Interviewer: The target is a bacterial UBC core domain-containing protein, or possibly one domain of it: MEAIEELRQTFSDGTVTFDSDGAGGAWVTINAVDLGPVYEQETSWIAFQITFPYPEADVYPLFVRPDLRRKDGAAHRDGFQSVTWGPHGVPGTQLSRRSNRLDPAIDTAATKVLKVLKWLNEQ

The starting design is a 63-residue minibinder: SLRDLNPAQKAKKAKETAENVIDALAGYLYVVKHKGSPGQKRAILKWLIEVLEHAIREFKELA

Predicted structure:
Amino acid sequence: MEAIEELRQTFSDGTVTFDSDGAGGAWVTINAVDLGPVYEQETSWIAFQITFPYPEADVYPLFVRPDLRRKDGAAHRDGFQSVTWGPHGVPGTQLSRRSNRLDPAIDTAATKVLKVLKWLNEQ
Amino acid sequence: SLRDLNPAQKAKKAKETAENVIDALAGYLYVVKHKGSPGQKRAILKWLIEVLEHAIREFKELA
Repeated sequence: MEAIEELRQTFSDGTVTFDSDGAGGAWVTINAVDLGPVYEQETSWIAFQITFPYPEADVYPLFVRPDLRRKDGAAHRDGFQSVTWGPHGVPGTQLSRRSNRLDPAIDTAATKVLKVLKWLNEQ
Repeated sequence: SLRDLNPAQKAKKAKETAENVIDALAGYLYVVKHKGSPGQKRAILKWLIEVLEHAIREFKELA
């Protein structure tokens, strides 16, 4: 899977794992990404589904640790939701950031994750 | 073809193309400023290059 290989090359300091979603796509987890200076936690896992229509379908939503907490103690802004997600009902924080102008020929899951991490730190 | 668009449609497409370039530049600069890993820097730079090449082709058709 080209998307998985790109994710592994992009996030080479972590481990990328995936499992079939039973419908031609996959549930993907990157075990550690840096959260940046807005949050109390230094790192989190990040998980998402690459669905069968990918790259024509956006990678959306994404999920991170359920205990995500801002250093300033403020509530999370719009686009954050406490949920249970995935095939096993795992607790997480849902990140609801759609791509504005998805280009299937150019945009990838790896660049989407980088853009969402940027968005997280601009909250 | 983008050359078949009317002037209003061309203006809208040109604006969208420019916004994609701006977003790609911002993404690249963010990864560099926040000490992105070598893999992250390579990925975001490759993406920026592809966005720029695509944008050039589109602007040429809209001109």

Where do they meet?

Designer: Every structure and outcome here comes from a model's prediction, with nothing measured in a lab. On the binder's first helix, E19, N20 and D23 gather around target R101, while Y30 lies against target K118 and N121. On its second helix, Q40, A43 and I44 cover the target patch formed by T10, F11 and L114. Farther along, W47, E50 and H54 meet the target loop carrying I106.

Interviewer: What does W47S do on the second helix?

Designer: It makes a poorer predicted binder. The tryptophan rests against target I106, T111 and K115 and hydrogen-bonds to D107. With serine, the model cannot place the binder reliably, perhaps because so short a side chain cannot span that site.

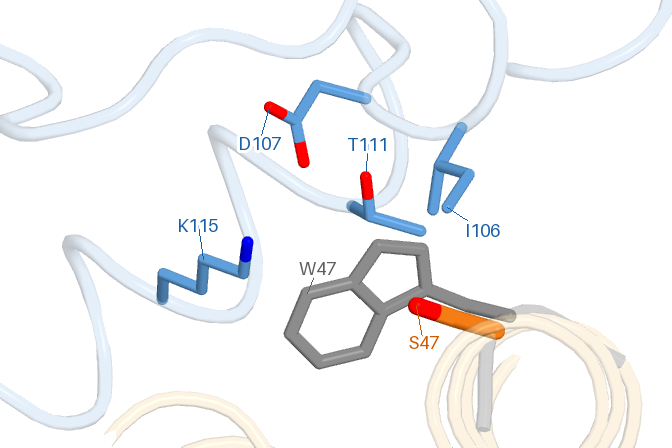
W47S beside target I106, D107, T111 and K115, with the old side chain gray, the new one orange and target residues blue. Only one of the repeated predictions is pictured each time, with dashes for its possible hydrogen bonds; the text counts only contacts that most of the models share.

Interviewer: And N20L/S37A, in the first helix and the connecting loop?

Designer: The pair is a predicted loss. Binder N20 hydrogen-bonds to target R101, and S37 grazes target T10 and D13. Both replacements remove a polar group, which may matter, but the variant has no dependable pose and neither mutation can be blamed alone.

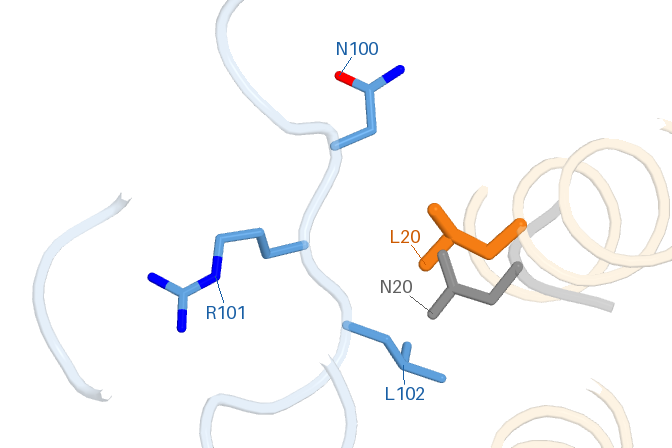
N20L with target N100, R101 and L102.

Interviewer: How does Q40H fare, early in the second helix?

Designer: It is computed to be strongly unfavorable. Binder Q40 nestles against target T10, F11 and L114, with a backbone-to-backbone hydrogen bond to T10. A rigid ring may fit there less well than flexible glutamine, though the variant's placement is too uncertain to tell.

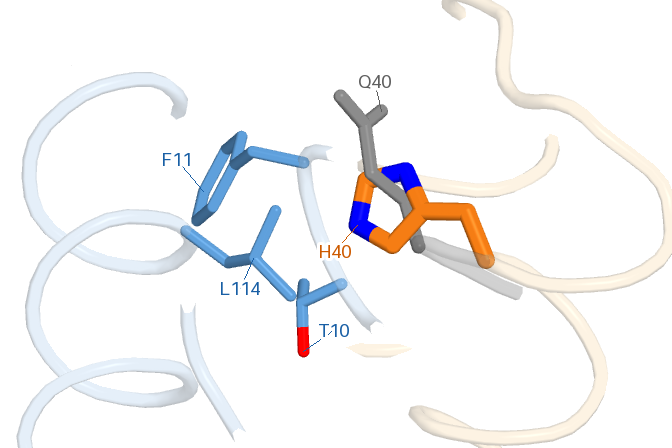
Q40H laid onto the earlier design's pose, with target T10, F11 and L114.

Interviewer: What about G39H next door?

Designer: By the model, that variant is far less likely to bind. The glycine only skims target Q9 and T10, and no convincing complex emerges with histidine. My inference is that the helix passes too close to leave room for a ring.

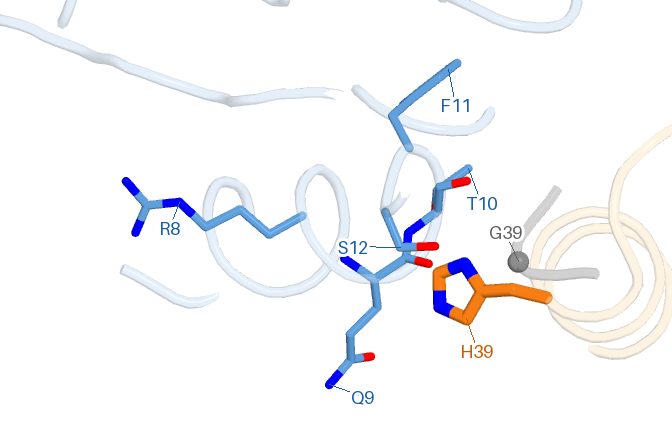
G39H overlaid on the earlier pose, near target Q9, T10 and F11.

Interviewer: Back at position 47, what does W47H give?

Designer: A large predicted gain, and it replaces the start as the best design so far. Histidine still touches target I106 and T111 and hydrogen-bonds to D107, but now also hydrogen-bonds to K115, where tryptophan only packed. A compact ring that can both donate and accept seems to suit these charged neighbors.

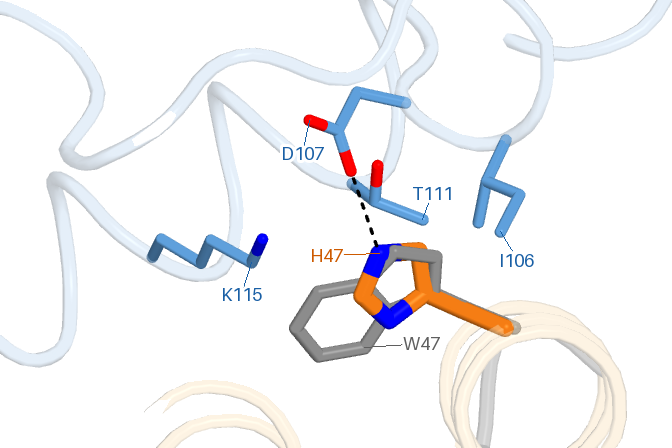
W47H among target I106, D107, T111 and K115.

Interviewer: With H47 in place, what about Y30W on the first helix?

Designer: The prediction hardly moves, so tyrosine stays. Both rings lie against target K118 and N121. Tryptophan also reaches target L117 but gives up the hydrogen bond to N121, and those changes may cancel.

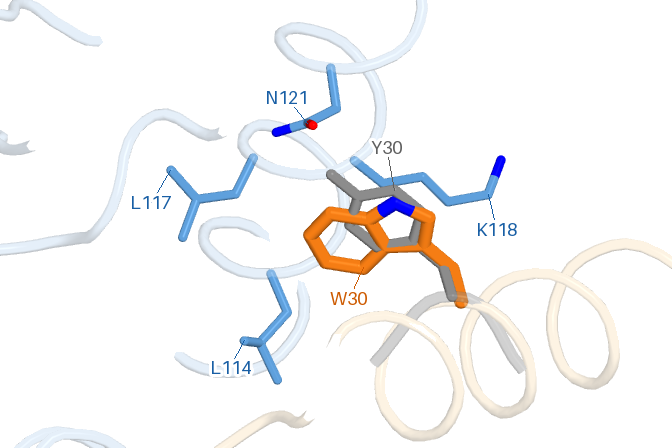
Y30W beside target L114, L117, K118 and N121.

Interviewer: And H54K, toward the end of the second helix?

Designer: That is a better predicted binder, and K54 is carried forward. Lysine keeps histidine's contact with target I106 and adds a salt bridge to D103. It probably suits this loop because its hydrocarbon stem can lie on the isoleucine while its charged tip reaches the aspartate.

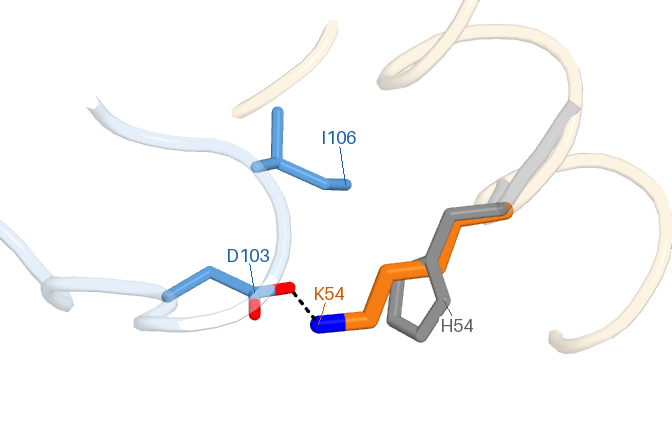
H54K with target D103 and I106.

Interviewer: What happens with V51W, a turn earlier?

Designer: A large predicted loss. Valine lightly brushes target I106, and with tryptophan the model finds no trustworthy arrangement. The bulky ring may crowd the target loop, so a light contact need not mean spare room.

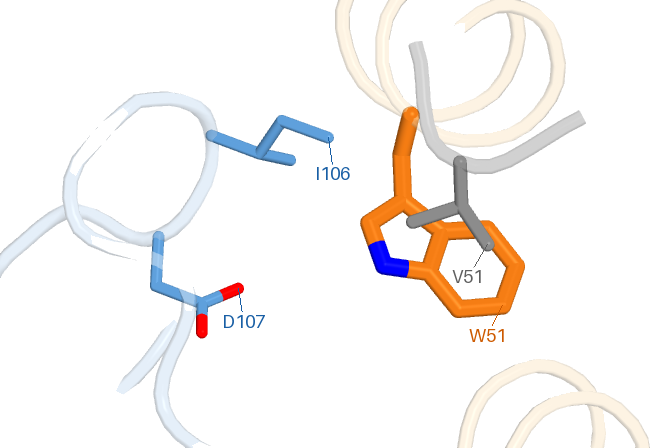
V51W laid onto the earlier pose, beside target I106 and D107.

Interviewer: How about I44T, also on the second helix?

Designer: It is computed to be about neutral and is not kept. Threonine, branched like isoleucine, still rests on target L114. Elsewhere, binder S37 gains a hydrogen bond to the backbone of target T10, while binder H47 loses its bond to target K115.

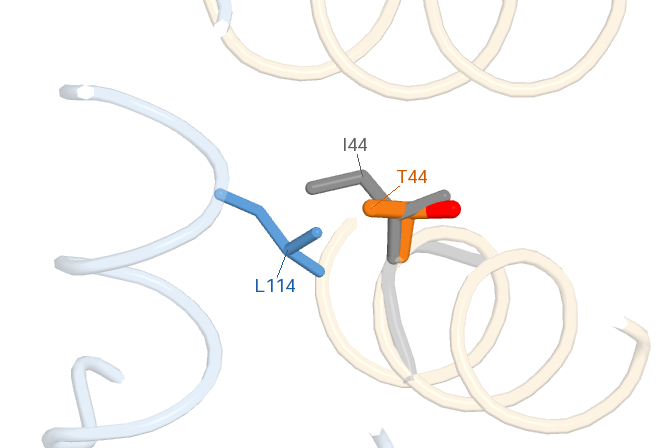
I44T against target L114.

Interviewer: What do N20D/Y30W do together?

Designer: They are computed to be favorable, and both join the best design so far. Aspartate turns a hydrogen bond with target R101 into a salt bridge, though binder D23 loses its own bridge to that arginine. W30 again reaches target L117 and drops the hydrogen bond to N121. Since Y30W alone is neutral in an earlier design, N20D is the likelier contributor, but the two could cooperate.

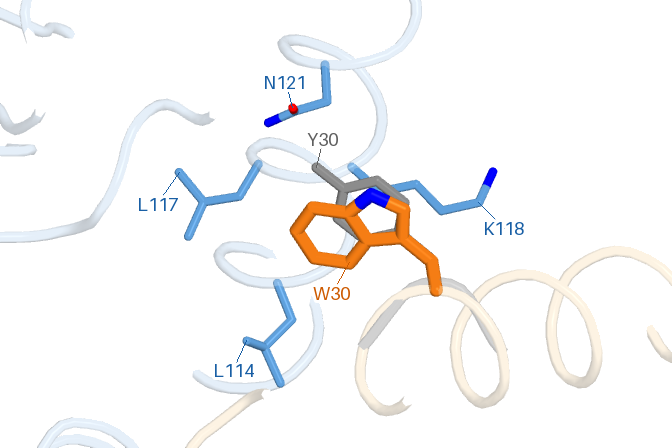
The Y30W mutation of this pair, with target L114, L117, K118 and N121.

Interviewer: E50K reverses a charge on the second helix. What follows?

Designer: No appreciable predicted change, so E50 remains. Either side chain leans on target I106, suggesting that this contact uses the stem more than the charge. Binder H47 loses its hydrogen bond to target K115 without evident cost.

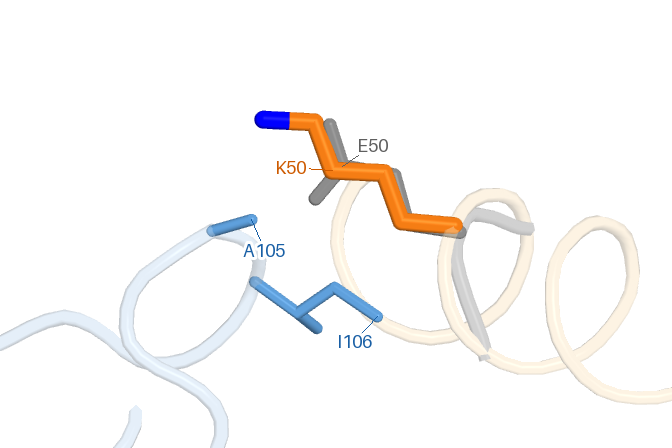
E50K near target A105 and I106.

Interviewer: And I44A/H47D?

Designer: That variant is about as likely to bind, by the model, and is set aside. Alanine nearly loses touch with target L114. Aspartate keeps contact with target T111 and forms a salt bridge with K115, but sits near the negative D107. Attraction and repulsion may offset each other, although the paired mutations obscure their separate effects.

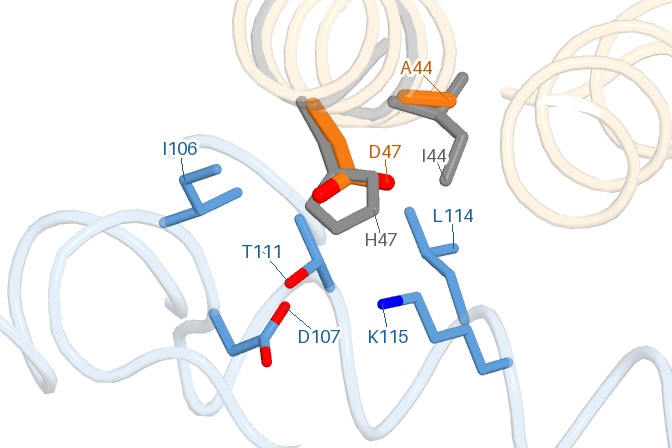
H47D and I44A with target I106, D107, T111, L114 and K115.

Interviewer: What comes of S37L/Q40F, around the start of the second helix?

Designer: A poorer predicted binder. Leucine meets target D13 but cannot make serine's hydrogen bond to the T10 backbone. Phenylalanine covers target T10, F11 and L114, as glutamine does. Trading a hydrogen bond for a greasy group beside an acid could be the cost, but the ring may contribute too.

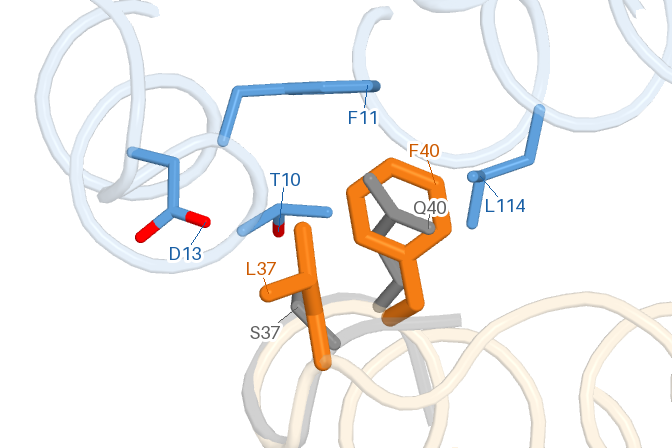
Q40F and S37L with target T10, F11, D13 and L114.

Interviewer: And D23P/A26T, within the first helix?

Designer: The combination is computed to be unfavorable. Position 23 has no lasting target contact before or after, and either residue at 26 just grazes target K118. Binder D20 gains packing against target R101, while binder H47 loses its hydrogen bond to target K115. These contacts explain little, though proline may disturb the helix.

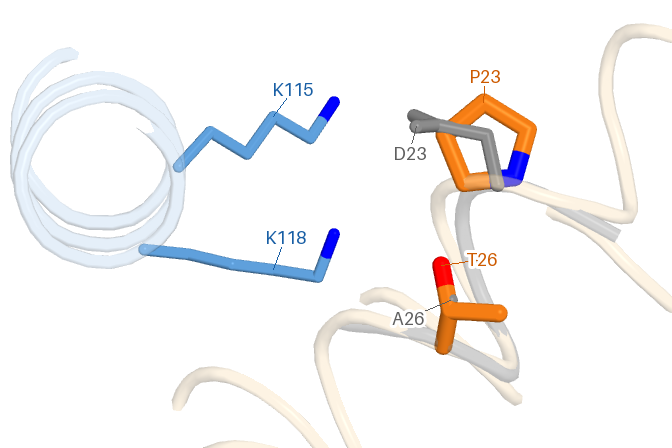
A26T and D23P near target K115 and K118.

Interviewer: How does D20E/K54V compare?

Designer: It is a far poorer predicted binder. Glutamate preserves the salt bridge to target R101. Valine loses the bridge to target D103 and the packing on I106, and binder H47 also comes off that isoleucine. This points toward a weakened hold on the target loop, without isolating K54V as the cause.

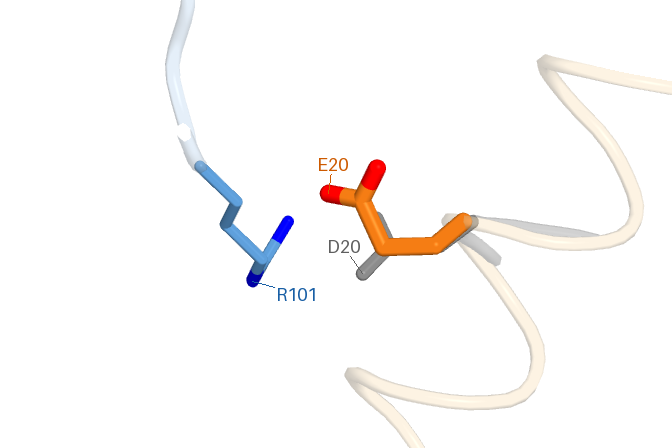
D20E beside target R101.

Interviewer: What about W30S/E50W, one mutation on each helix?

Designer: The predicted loss is large, and the binder sits differently. Serine gives up the ring's packing on target L117, K118 and N121, retaining only a glancing touch on K118. Position 50 leaves target I106 for E5, E6 and Q9. Removing one aromatic anchor, adding another elsewhere, or both could drive the shift.

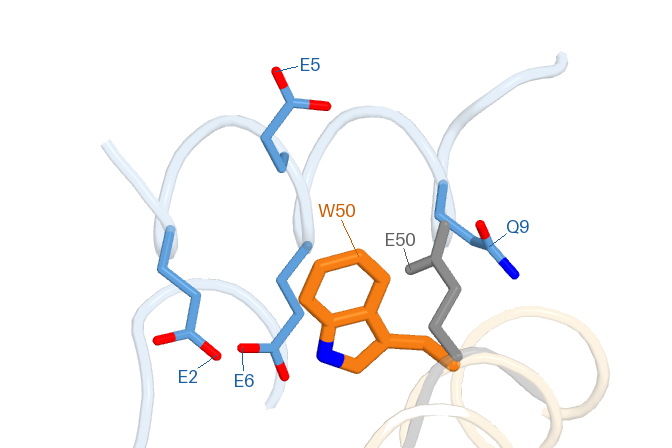
E50W with target E2, E5, E6 and Q9, the old binder laid onto the new pose.

Interviewer: What does H34N do at the end of the first helix?

Designer: Predicted binding is essentially unchanged, and H34 stays. The histidine faintly contacts the target's D34 and G36, whereas asparagine faintly contacts target N121. Neither seems to contribute much in this design.

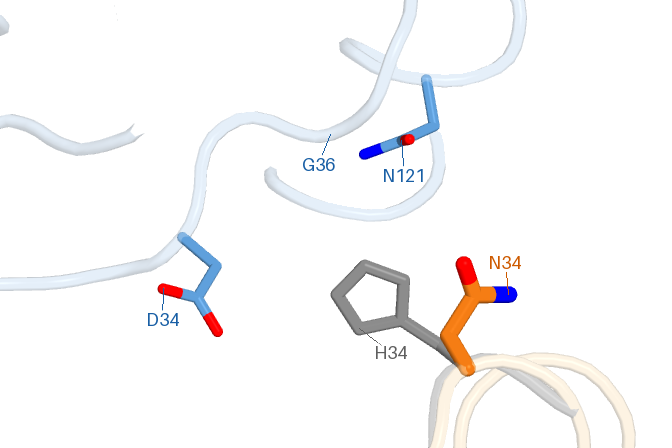
Binder mutation H34N with target D34, G36 and N121.

Interviewer: And G27L/I44A, enlarging one side chain and shrinking another?

Designer: Together they are a predicted gain and become the best design so far. Glycine on the first helix scarcely reaches target K118, but leucine lies against L114, K115 and K118, plausibly using the lysines' hydrocarbon stems. Alanine largely withdraws from target L114 and may make room for the leucine, though neither mutation is tested alone.

Binder W30 and H34 also gain hydrogen bonds to target N121. Binder H47 settles against target K115, losing its packing on I106 and its hydrogen bond to D107.

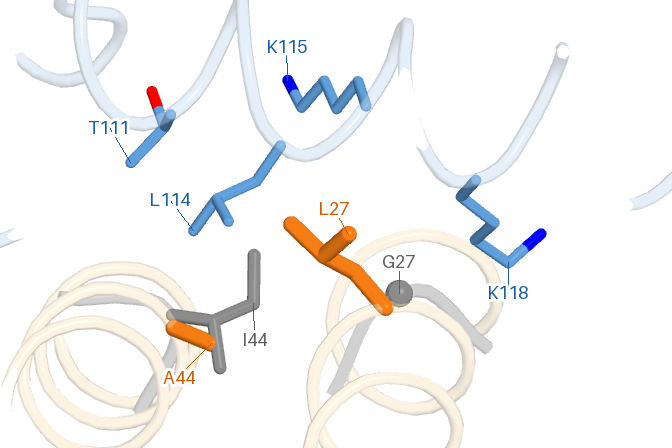
G27L and I44A with target T111, L114, K115 and K118.

Interviewer: From there, what does L27G/K54G do?

Designer: The model makes it less likely to bind, so L27 and K54 stay. The glycines remove leucine's packing on the target helix and lysine's contacts with target D103 and I106. Binder W30 and H34 lose their hydrogen bonds to target N121. Binder H47 trades packing on target K115 for a bond to D107, and binder V51 meets target I106, apparently without making up the difference. Either glycine could contribute to the loss.

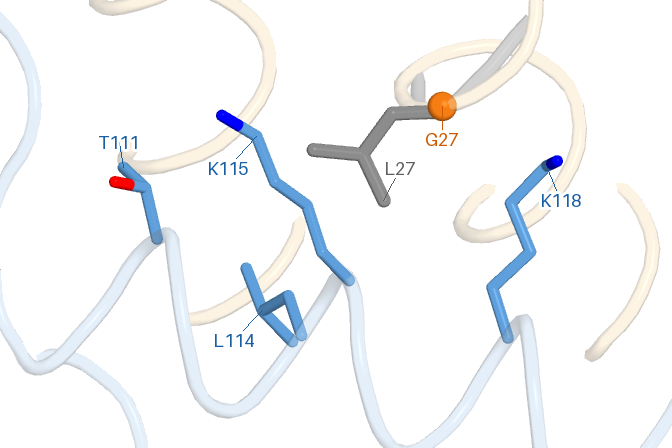
L27G beside target T111, L114, K115 and K118.

Interviewer: Which design is best overall?

Designer: The one carrying N20D/G27L/Y30W/I44A/W47H/H54K, a far better predicted binder than the start, with a confidently modelled interface: SLRDLNPAQKAKKAKETAEDVIDALALYLWVVKHKGSPGQKRAALKHLIEVLEKAIREFKELA

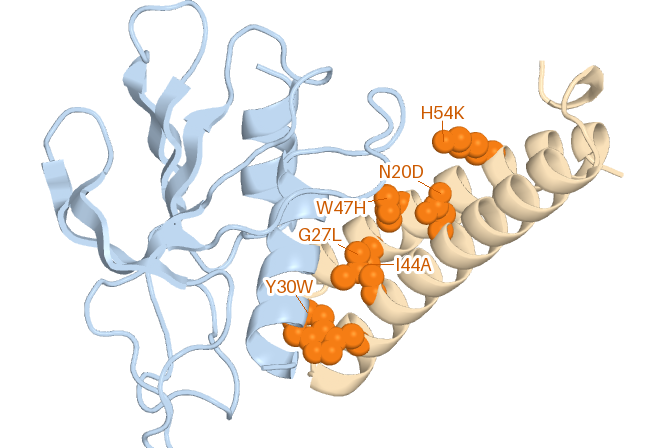
The whole final complex, with the target pale blue, the binder pale orange and side chains that differ from the start as orange spheres.

Interviewer: So what does this target want from a binder?

Designer: The predictions favor a packed center flanked by complementary charges. That means acidic residues at binder positions 19 and 20 for target R101, and lysine at 54 for target D103 and I106. Along the target helix from L114 to N121, they favor leucine at binder 27, paired with alanine at 44, and an aromatic ring at 30. Binder 47 suits a compact polar residue, such as histidine, that reaches target T111 and K115. Binder S37 and Q40 hydrogen-bond to the backbone of target T10, with A43 packed alongside.

Binder positions 34 and 44 tolerate some variation, and 50 accepts either glutamate or lysine. The predictions disfavor histidine at 39 or 40, serine at 47 and tryptophan at 51. With less certainty, because the evidence comes from paired mutations, they also argue against proline at 23, nonpolar residues at 20 or 37, tryptophan at 50, and cutting back the side chains at 27, 30 or 54.